# Nanobody substitutions against 5-carboxymethyl-2-hydroxymuconate isomerase

The target is 5-carboxymethyl-2-hydroxymuconate isomerase from Rhodobacterales.

Target sequence: MPQADFSYSSQLTLDASAILATIETVVSAIDSGAGQCKGRAHPIKDTHHTHALLRLRMLNKPHRDDAFMQALLAELQTALTPLIPSPCILGIELGFLEPHYASTTLD

Starting nanobody, numbered sequentially along the chain: QLQLVESGGGLVQAGGSMRLSCAASGTYFVLMMGWHRQAPGKQRELVAKILTGYTSYDDSVKGRFTISRDNTKNTVYLQMNSLKVEDTAVYYCAADFNDGGVYRYWGQGTQVTVSS

Predicted complex (target, then binder):
């Protein structure tokens, strides 16, 4: 279950819901075993410089090696760039969830 | 609204080749395009998909089919080589685009018939 945090300078006019959906689509297209990508968007009132940051955390699995993560990074850059107004510095950081992680569905 | 126009289907002999095309309307950024197929009595299944550089294929078509994309025309192609009778199906173009969310649109389908 990937976890996505998208933080951005609040003066950027962007469609946060569309960005979160795009992240999930890219992840699901490349990693069929990923499941739903739990995304959240954080408009930040006070930022030094105009920027956005995606932090995407997923379970550490053997197929998620450096080559896989570099391919995923490249596709995320390509997919997100047209959705973010310029000028803006976009950062994307891929990583693994901590070993003590749980997900519970509340019905 | 996004519209998809498929072309290129028809009748072909086993071992032959065929190329399908699908154009997405408008100037929208189309995130992902793909081809699905539905044989008589079966469920629609993914054949191939393409983002900007990443491609993925169903195991049954790897090495025989090639998906490609012309982003300047929002057009996706499926080159089908070494066709088998089992490839007979209606082929549907799909496109995912971003407009307040990610939405999938389908073409009307094009018949591909492979005869022995």
């Amino acid at each position: 279950m990937p976890q996505a945090d998208f933080s951005y300078s609040s003066q950027l006019t962007l469609d946060a819901s569309a960005i979160l959906a795009t992240i999930e689509t890219v992840v699901s297209a490349i990693d069929s075993g990923a499941g739903q990508c739990k995304g959240r968007a954080h408009p930040i009132k006070d930022t030094h410089h105009t920027h956005a940051l995606l932090r995407l955390r997923m379970l550490n699995k053997p197929h998620r090696d450096d080559a896989f993560m570099q391919a995923l990074l490249a596709e995320l850059q390509t997919a997100l760039t047209p959705l973010i107004p310029s000028p803006c510095i976009l950062g994307i950081e891929l990583g693994f969830l901590e070993p003590h992680y749980a997900s519970t569905t509340l019905d | 609204q996004l519209q998809l126009v498929e072309s290129g289907g028809g009748l072909v002999q086993a071992g032959g080749s065929m190329r399908l095309s699908c154009a997405a309307s408008g100037t929208y950024f189309v995130l992902m395009m793909g081809w699905h197929r539905q044989a008589p009595g079966k469920q629609r299944e993914l054949v191939a998909k393409i983002l900007t550089g990443y491609t993925s294929y169903d195991d049954s078509v790897k090495g025989r089919f090639t998906i490609s994309r012309d982003n300047t025309k929002n057009t996706v192609y499926l080159q089908m080589n070494s066709l088998k009778v089992e490839d007979t199906a209606v082929y549907y173009c799909a496109a995912d685009f971003n407009d307040g969310g990610v939405y999938r649109y389908w073409g009307q389908g094009t018949q591909v018939t492979v005869s022995s």

All structures and outcomes here are computed predictions, with no assay behind them.

## Arginine in place of Gly53

Gly53, in the binder's CDR2 loop, hydrogen bonds through its backbone to the target's Glu75. What does arginine do here?

The mutant outperforms the starting design in silico and becomes the running best. Arg53 makes the same backbone bond, while the binder's Leu51 gains contact with the target's Ile30 and Glu75. No salt bridge appears, so the benefit may come from replacing flexible glycine and steadying the loop.

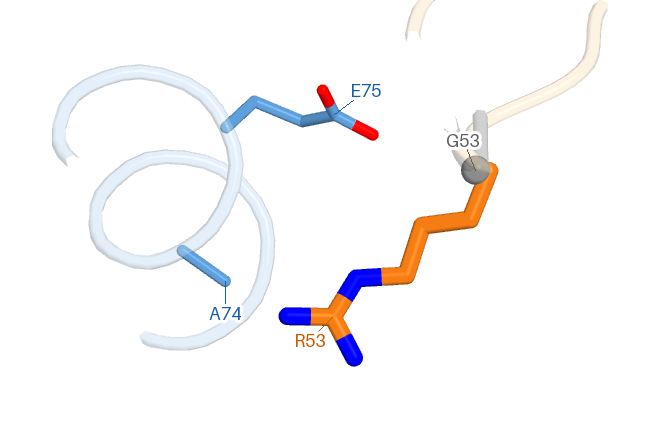
Arginine (orange) in place of Gly53 (gray), with the target's Ala74 and Glu75 in blue. Each close-up shows one of several predicted models, with close polar atoms joined by dashes; a bond that most other predictions lack is treated as absent in the text.

## Arginine in place of Tyr54

The binder's Tyr54, also in CDR2, lies against the target's Ile30 and Glu75, and its backbone bonds to that glutamate. How does arginine fare in its place?

The calculation strongly disfavors it, and tyrosine stays. The model cannot place this mutant on the target with confidence, so its contacts are unknown. A flexible, charged chain is probably a poor substitute for a broad ring beside nonpolar Ile30.

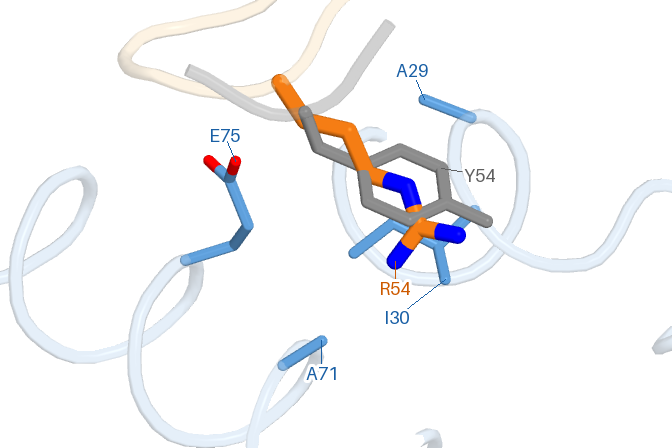
Arginine in place of Tyr54, with the target's Ala29, Ile30, Ala71 and Glu75.

## Valine in place of Asn98

In CDR3, Asn98 touches the target's Ala18 and hydrogen bonds to its backbone and to Thr22. What happens with valine here?

This substitution is predicted to stabilize the complex greatly, and it joins the running best. Val98 gives up the asparagine's contacts and meets the target's Leu83. Burying nonpolar surface against leucine seems to be worth more than hydrogen bonds that water could also supply.

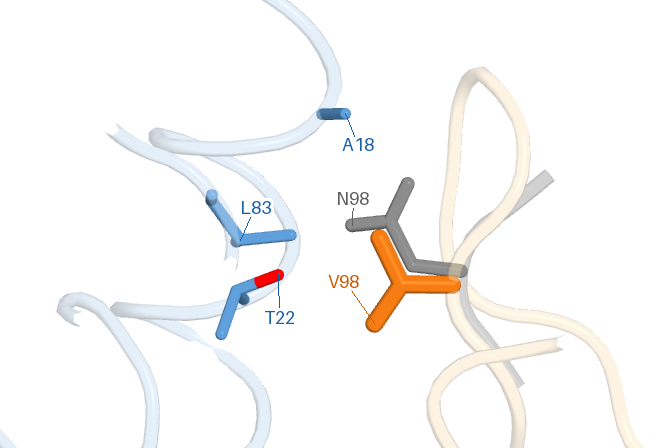
Valine in place of Asn98, with the target's Ala18, Thr22 and Leu83.

## Isoleucine in place of Val98

The binder's Val98 now rests against the target's Leu83. How does isoleucine, one carbon larger, compare?

It is inferior by the score, so valine is kept. Ile98 still reaches Leu83 and also touches the target's Thr22. The contacts alone do not explain the decline, though the extra carbon may crowd a space that valine already fills.

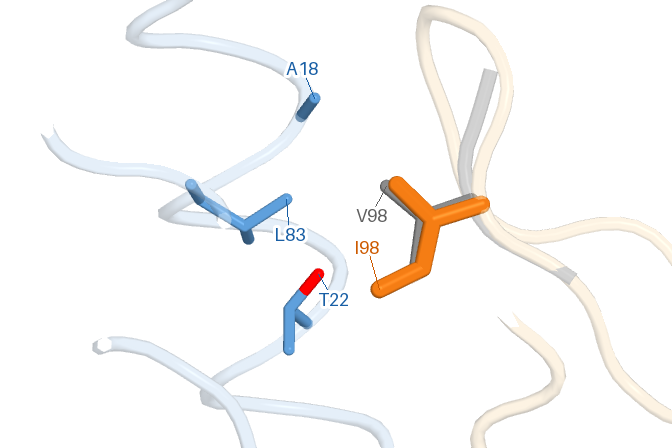
Isoleucine in place of Val98, with the target's Ala18, Thr22 and Leu83.

## Threonine in place of Arg53

Arg53 in CDR2 engages the target's Glu75 through its backbone. Does switching to a short, polar threonine matter?

The calculation rates the two about equally, and arginine remains. Thr53 preserves the backbone bond and adds one from its side chain to Glu75. That bond may merely repay the cost of taking water away from both partners.

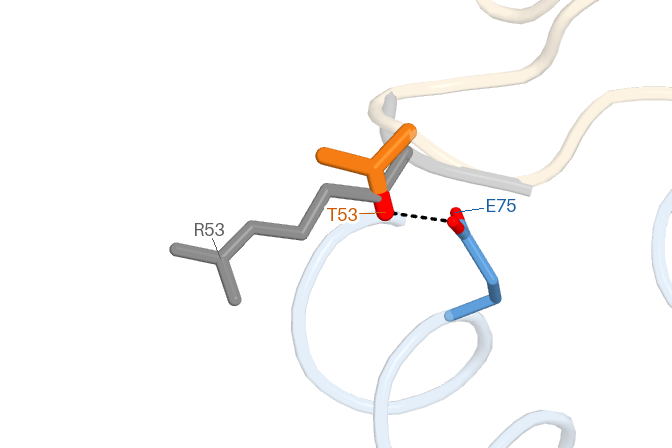
Threonine in place of Arg53, with the target's Glu75.

## Phenylalanine in place of Gly100

Gly100 in CDR3 only grazes the target's Asp15, Ser17 and Ala18. What comes of putting phenylalanine there?

By the model, the mutant is about as likely to bind as the running best, which keeps glycine. Phe100 has the same marginal contact with those residues. The position appears to lie at the rim of the interface, where a ring fits but finds little to hold.

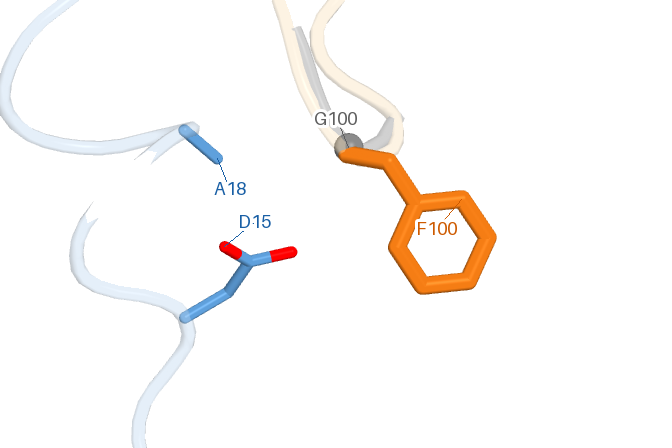
Phenylalanine in place of Gly100, with the target's Asp15 and Ala18.

## Valine in place of Leu51

Leu51 in CDR2 nestles among the target's Ala29, Ile30 and Glu75. How does the complex respond to valine, which is also nonpolar?

A large destabilization is predicted, and leucine is retained. No reliable bound arrangement emerges from which to read contacts. Valine is shorter and branches closer to the backbone, so it may fail to span the helical surfaces that leucine bridges.

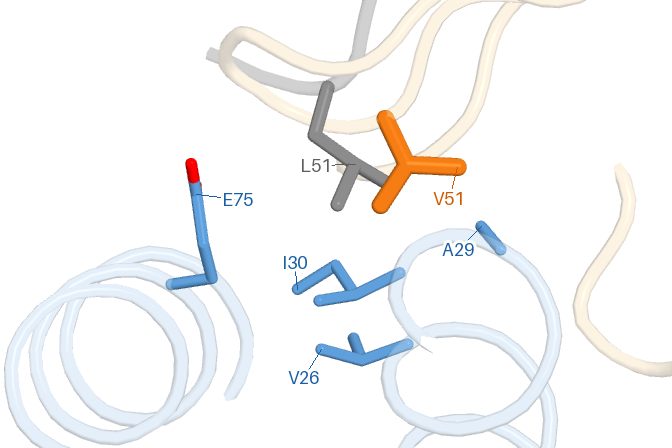
Valine in place of Leu51, with the target's Val26, Ala29, Ile30 and Glu75.

## Tyrosine in place of Phe29

In CDR1, Phe29 leans on the target's Ala79 and Pro82. What is the effect of tyrosine, which adds a hydroxyl to the ring?

The calculation favors it, and Tyr29 is carried forward. The new residue hydrogen bonds to the backbone of Ala79 and contacts both Pro82 and Leu83 on the target. The hydroxyl probably anchors the ring while preserving its fit against this nonpolar patch.

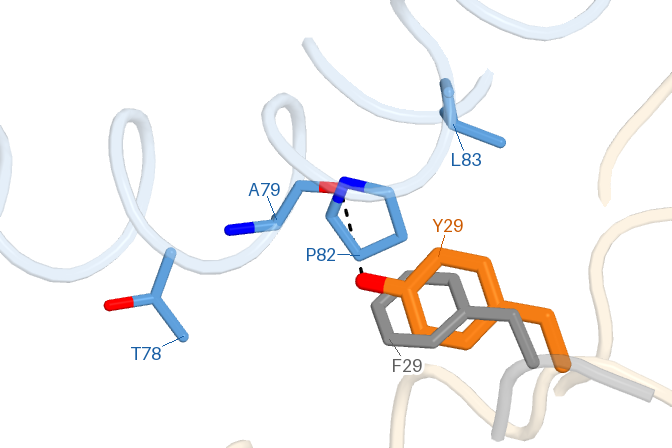
Tyrosine in place of Phe29, with the target's Thr78, Ala79, Pro82 and Leu83.

## Lysine in place of Arg53

The binder's Arg53 still bonds through its backbone to the target's Glu75. Does lysine, with the same charge, behave differently?

The mutant is about level with the running best in silico and is not adopted. Lys53 keeps the backbone bond, and the binder's Thr52 gains a hydrogen bond to Glu75. Since arginine, threonine and lysine perform alike, having a side chain here may matter more than its charge.

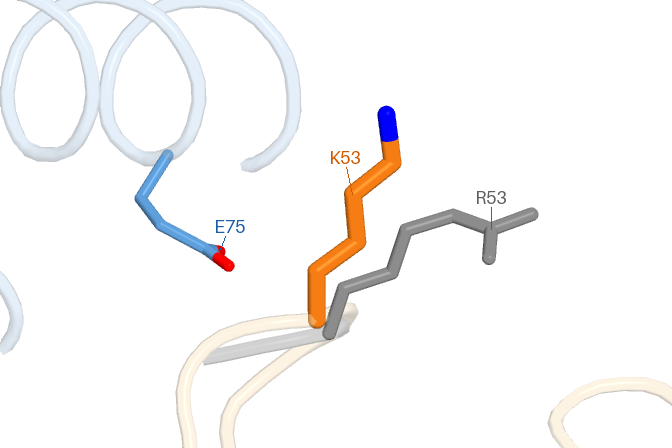
Lysine in place of Arg53, with the target's Glu75.

## Isoleucine in place of Tyr54

In the running best, Tyr54 contacts the target's Ile30 and Glu75, bonding to the backbone of Ile30 and, through its own backbone, to Glu75. What follows from substituting isoleucine?

The model finds this mutant less likely to bind, so Tyr54 stays. Ile54 maintains the interactions with Glu75 but loses those with Ile30, and the binder's Thr52 now bonds to Glu75 through its side chain instead of its backbone. Together with the arginine result, this suggests that tyrosine's ring and hydroxyl engage Ile30 in a way that neither charge nor nonpolar bulk replaces.

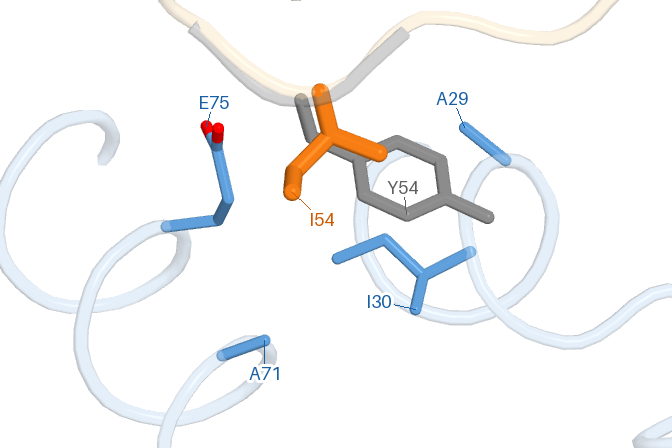
Isoleucine in place of Tyr54, with the target's Ala29, Ile30, Ala71 and Glu75.

## Tyrosine in place of Lys49

Lys49 in CDR2 sits against the target's Ala29 and hydrogen bonds to its backbone. How does tyrosine perform at this position?

Predicted stability is essentially unchanged, and lysine is kept. Tyr49 reproduces both the contact and the bond. A long side chain ending in a hydrogen bond donor appears sufficient, with or without a charge.

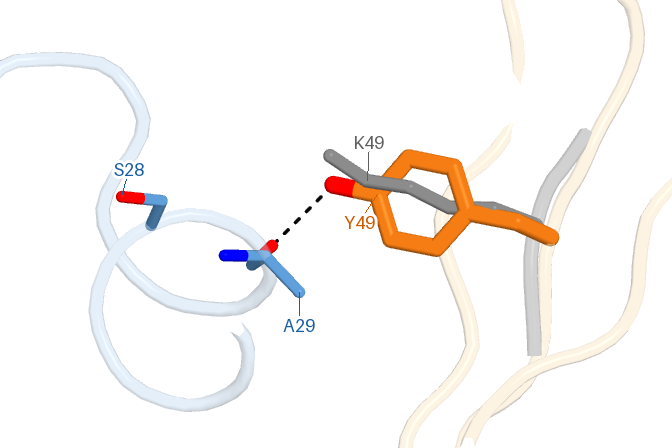
Tyrosine in place of Lys49, with the target's Ser28 and Ala29.

## Tyrosine in place of Val102

Val102 in CDR3 fits against Ala21 and Thr25, a turn apart on a target helix. What does tyrosine do there?

It underperforms by a wide margin in silico, leaving valine in place. Tyr102 touches Thr25 but loses Ala21. Elsewhere, the binder's Thr52 gains a bond to the target's Glu75, and its Val98 reaches the target's Ala18. The ring is probably too large to sit as closely on the helix as valine does.

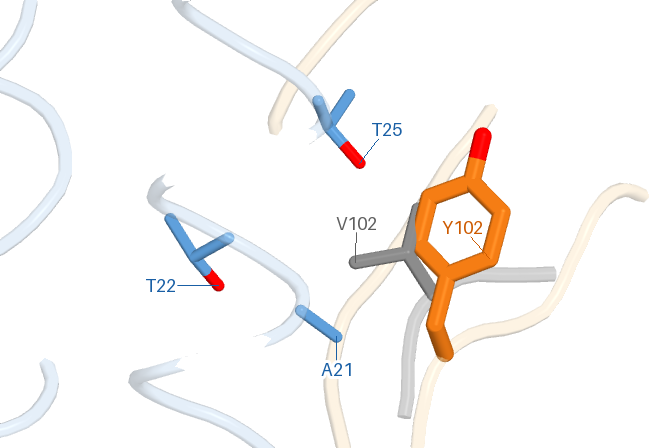
Tyrosine in place of Val102, with the target's Ala21, Thr22 and Thr25.

## Histidine in place of Tyr29

Tyr29 in CDR1 bonds to the backbone of the target's Ala79 and covers Pro82 and Leu83. How does histidine, another polar ring, compare?

Histidine is disfavored by the calculation, and tyrosine remains. His29 holds on to Pro82 alone, although the binder's Thr52 gains a bond to the target's Glu75. The smaller ring likely lacks the reach and nonpolar surface to do tyrosine's work.

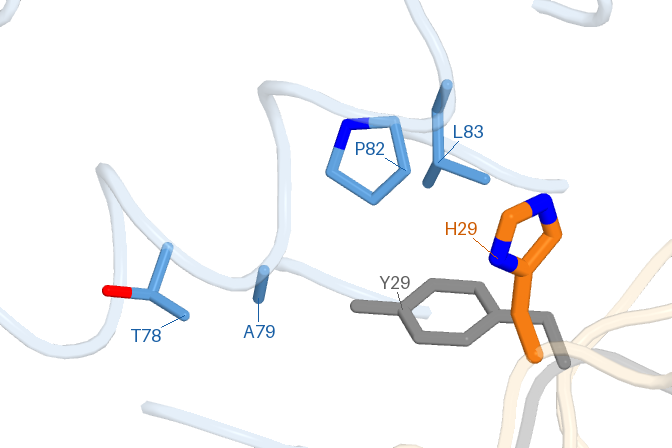
Histidine in place of Tyr29, with the target's Thr78, Ala79, Pro82 and Leu83.

## Alanine in place of Asp96

Asp96 in CDR3 makes only faint contact with the target's Thr25. What happens when it is trimmed to alanine?

By the score, the mutant is inferior, so aspartate is retained. Ala96 has no consistent contact with the target. So small a change at the interface does not explain the result; aspartate may help shape CDR3 from within the binder.

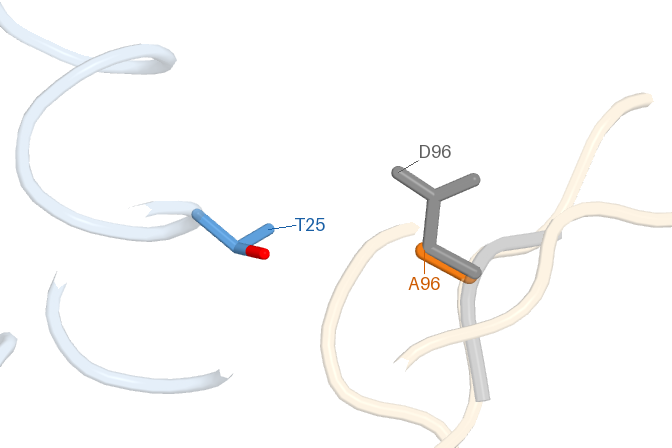
Alanine in place of Asp96, with the target's Thr25.

## Arginine in place of Tyr29

The binder's Tyr29 spans the target's Pro82 and Leu83 while bonding to the backbone of Ala79. How does arginine, a long hydrogen bond donor, fare here?

It is predicted to destabilize the complex, and the running best keeps tyrosine. Arg29 touches only Pro82, as histidine does. Length alone seems insufficient, and this patch probably prefers a rigid, largely nonpolar ring with a well-placed donor.

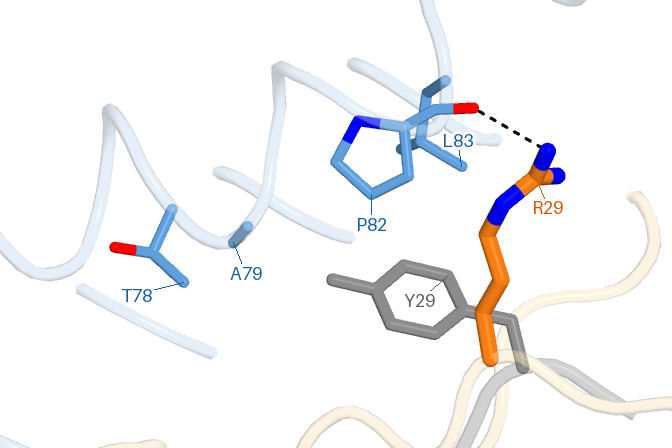
Arginine in place of Tyr29, with the target's Thr78, Ala79, Pro82 and Leu83.

## Asparagine in place of Val98

Val98 in CDR3 contacts the target's Leu83, which the binder's Tyr29 now touches too. What does restoring asparagine do in this setting?

The mutant is far less likely to bind, by the model, and valine stays. Asn98 bonds to the target's Thr22 and still touches Leu83, while the binder's Val102 gains contact with Thr22. Merely reaching Leu83 is therefore not enough, and the likely cost is burying a polar amide beside a nonpolar side chain.

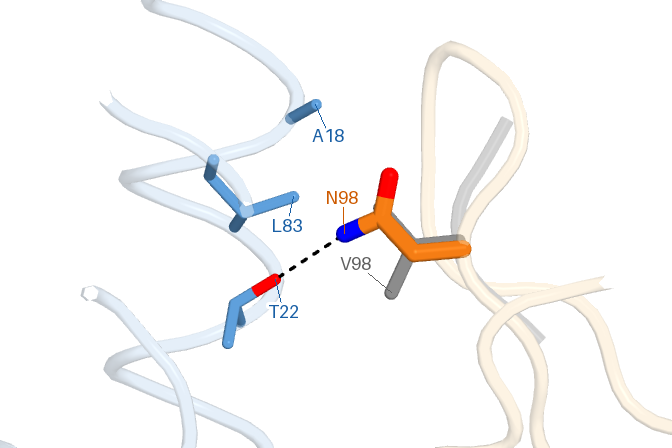
Asparagine in place of Val98, with the target's Ala18, Thr22 and Leu83.

## The overall best and what the target wants

The best design of the series has tyrosine in place of Phe29, arginine in place of Gly53 and valine in place of Asn98. It far outperforms the starting design in silico, and its interface is predicted with confidence.

Final sequence: QLQLVESGGGLVQAGGSMRLSCAASGTYYVLMMGWHRQAPGKQRELVAKILTRYTSYDDSVKGRFTISRDNTKNTVYLQMNSLKVEDTAVYYCAADFVDGGVYRYWGQGTQVTVSS

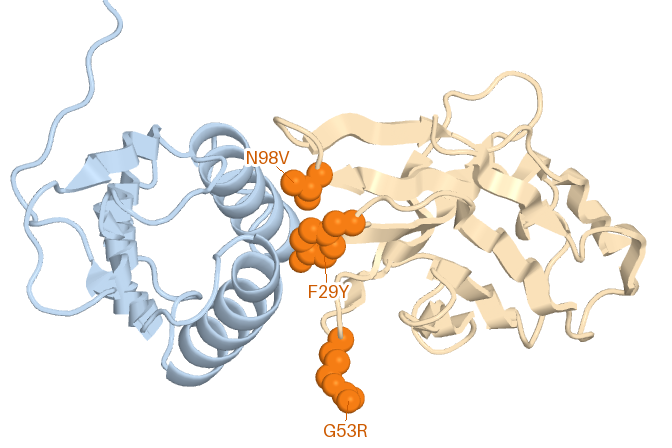
The whole final complex, with the target in pale blue, the binder in pale orange and the side chains that differ from the start as orange spheres.

The predictions favor a binder that meets this helical surface with closely fitted nonpolar groups and with hydrogen bonds to its backbone. Around the target's Ala79, Pro82 and Leu83, they prefer tyrosine at binder position 29 and a compact, nonpolar valine at 98. Against the target's Ala21 and Thr25, they prefer valine to a bulky ring at binder position 102.

In CDR2, they favor Leu51 and Tyr54 bridging the target's Ile30 and Glu75, with the backbone of binder residues 52 to 54 bonding to that glutamate. Other binder positions allow more freedom: 53 accepts arginine, lysine or threonine, 49 accepts lysine or tyrosine, and 100 accepts glycine or phenylalanine. Asp96 is preferred to alanine despite its slight contact.

The binder choices to avoid most, by the model, are valine at 51, arginine at 54, asparagine at 98 and tyrosine at 102. Histidine or arginine at 29, glycine at 53 and isoleucine at 54 or 98 carry smaller predicted costs. Throughout, the predictions reward a side chain's size and polarity matching its site more reliably than they reward an added contact.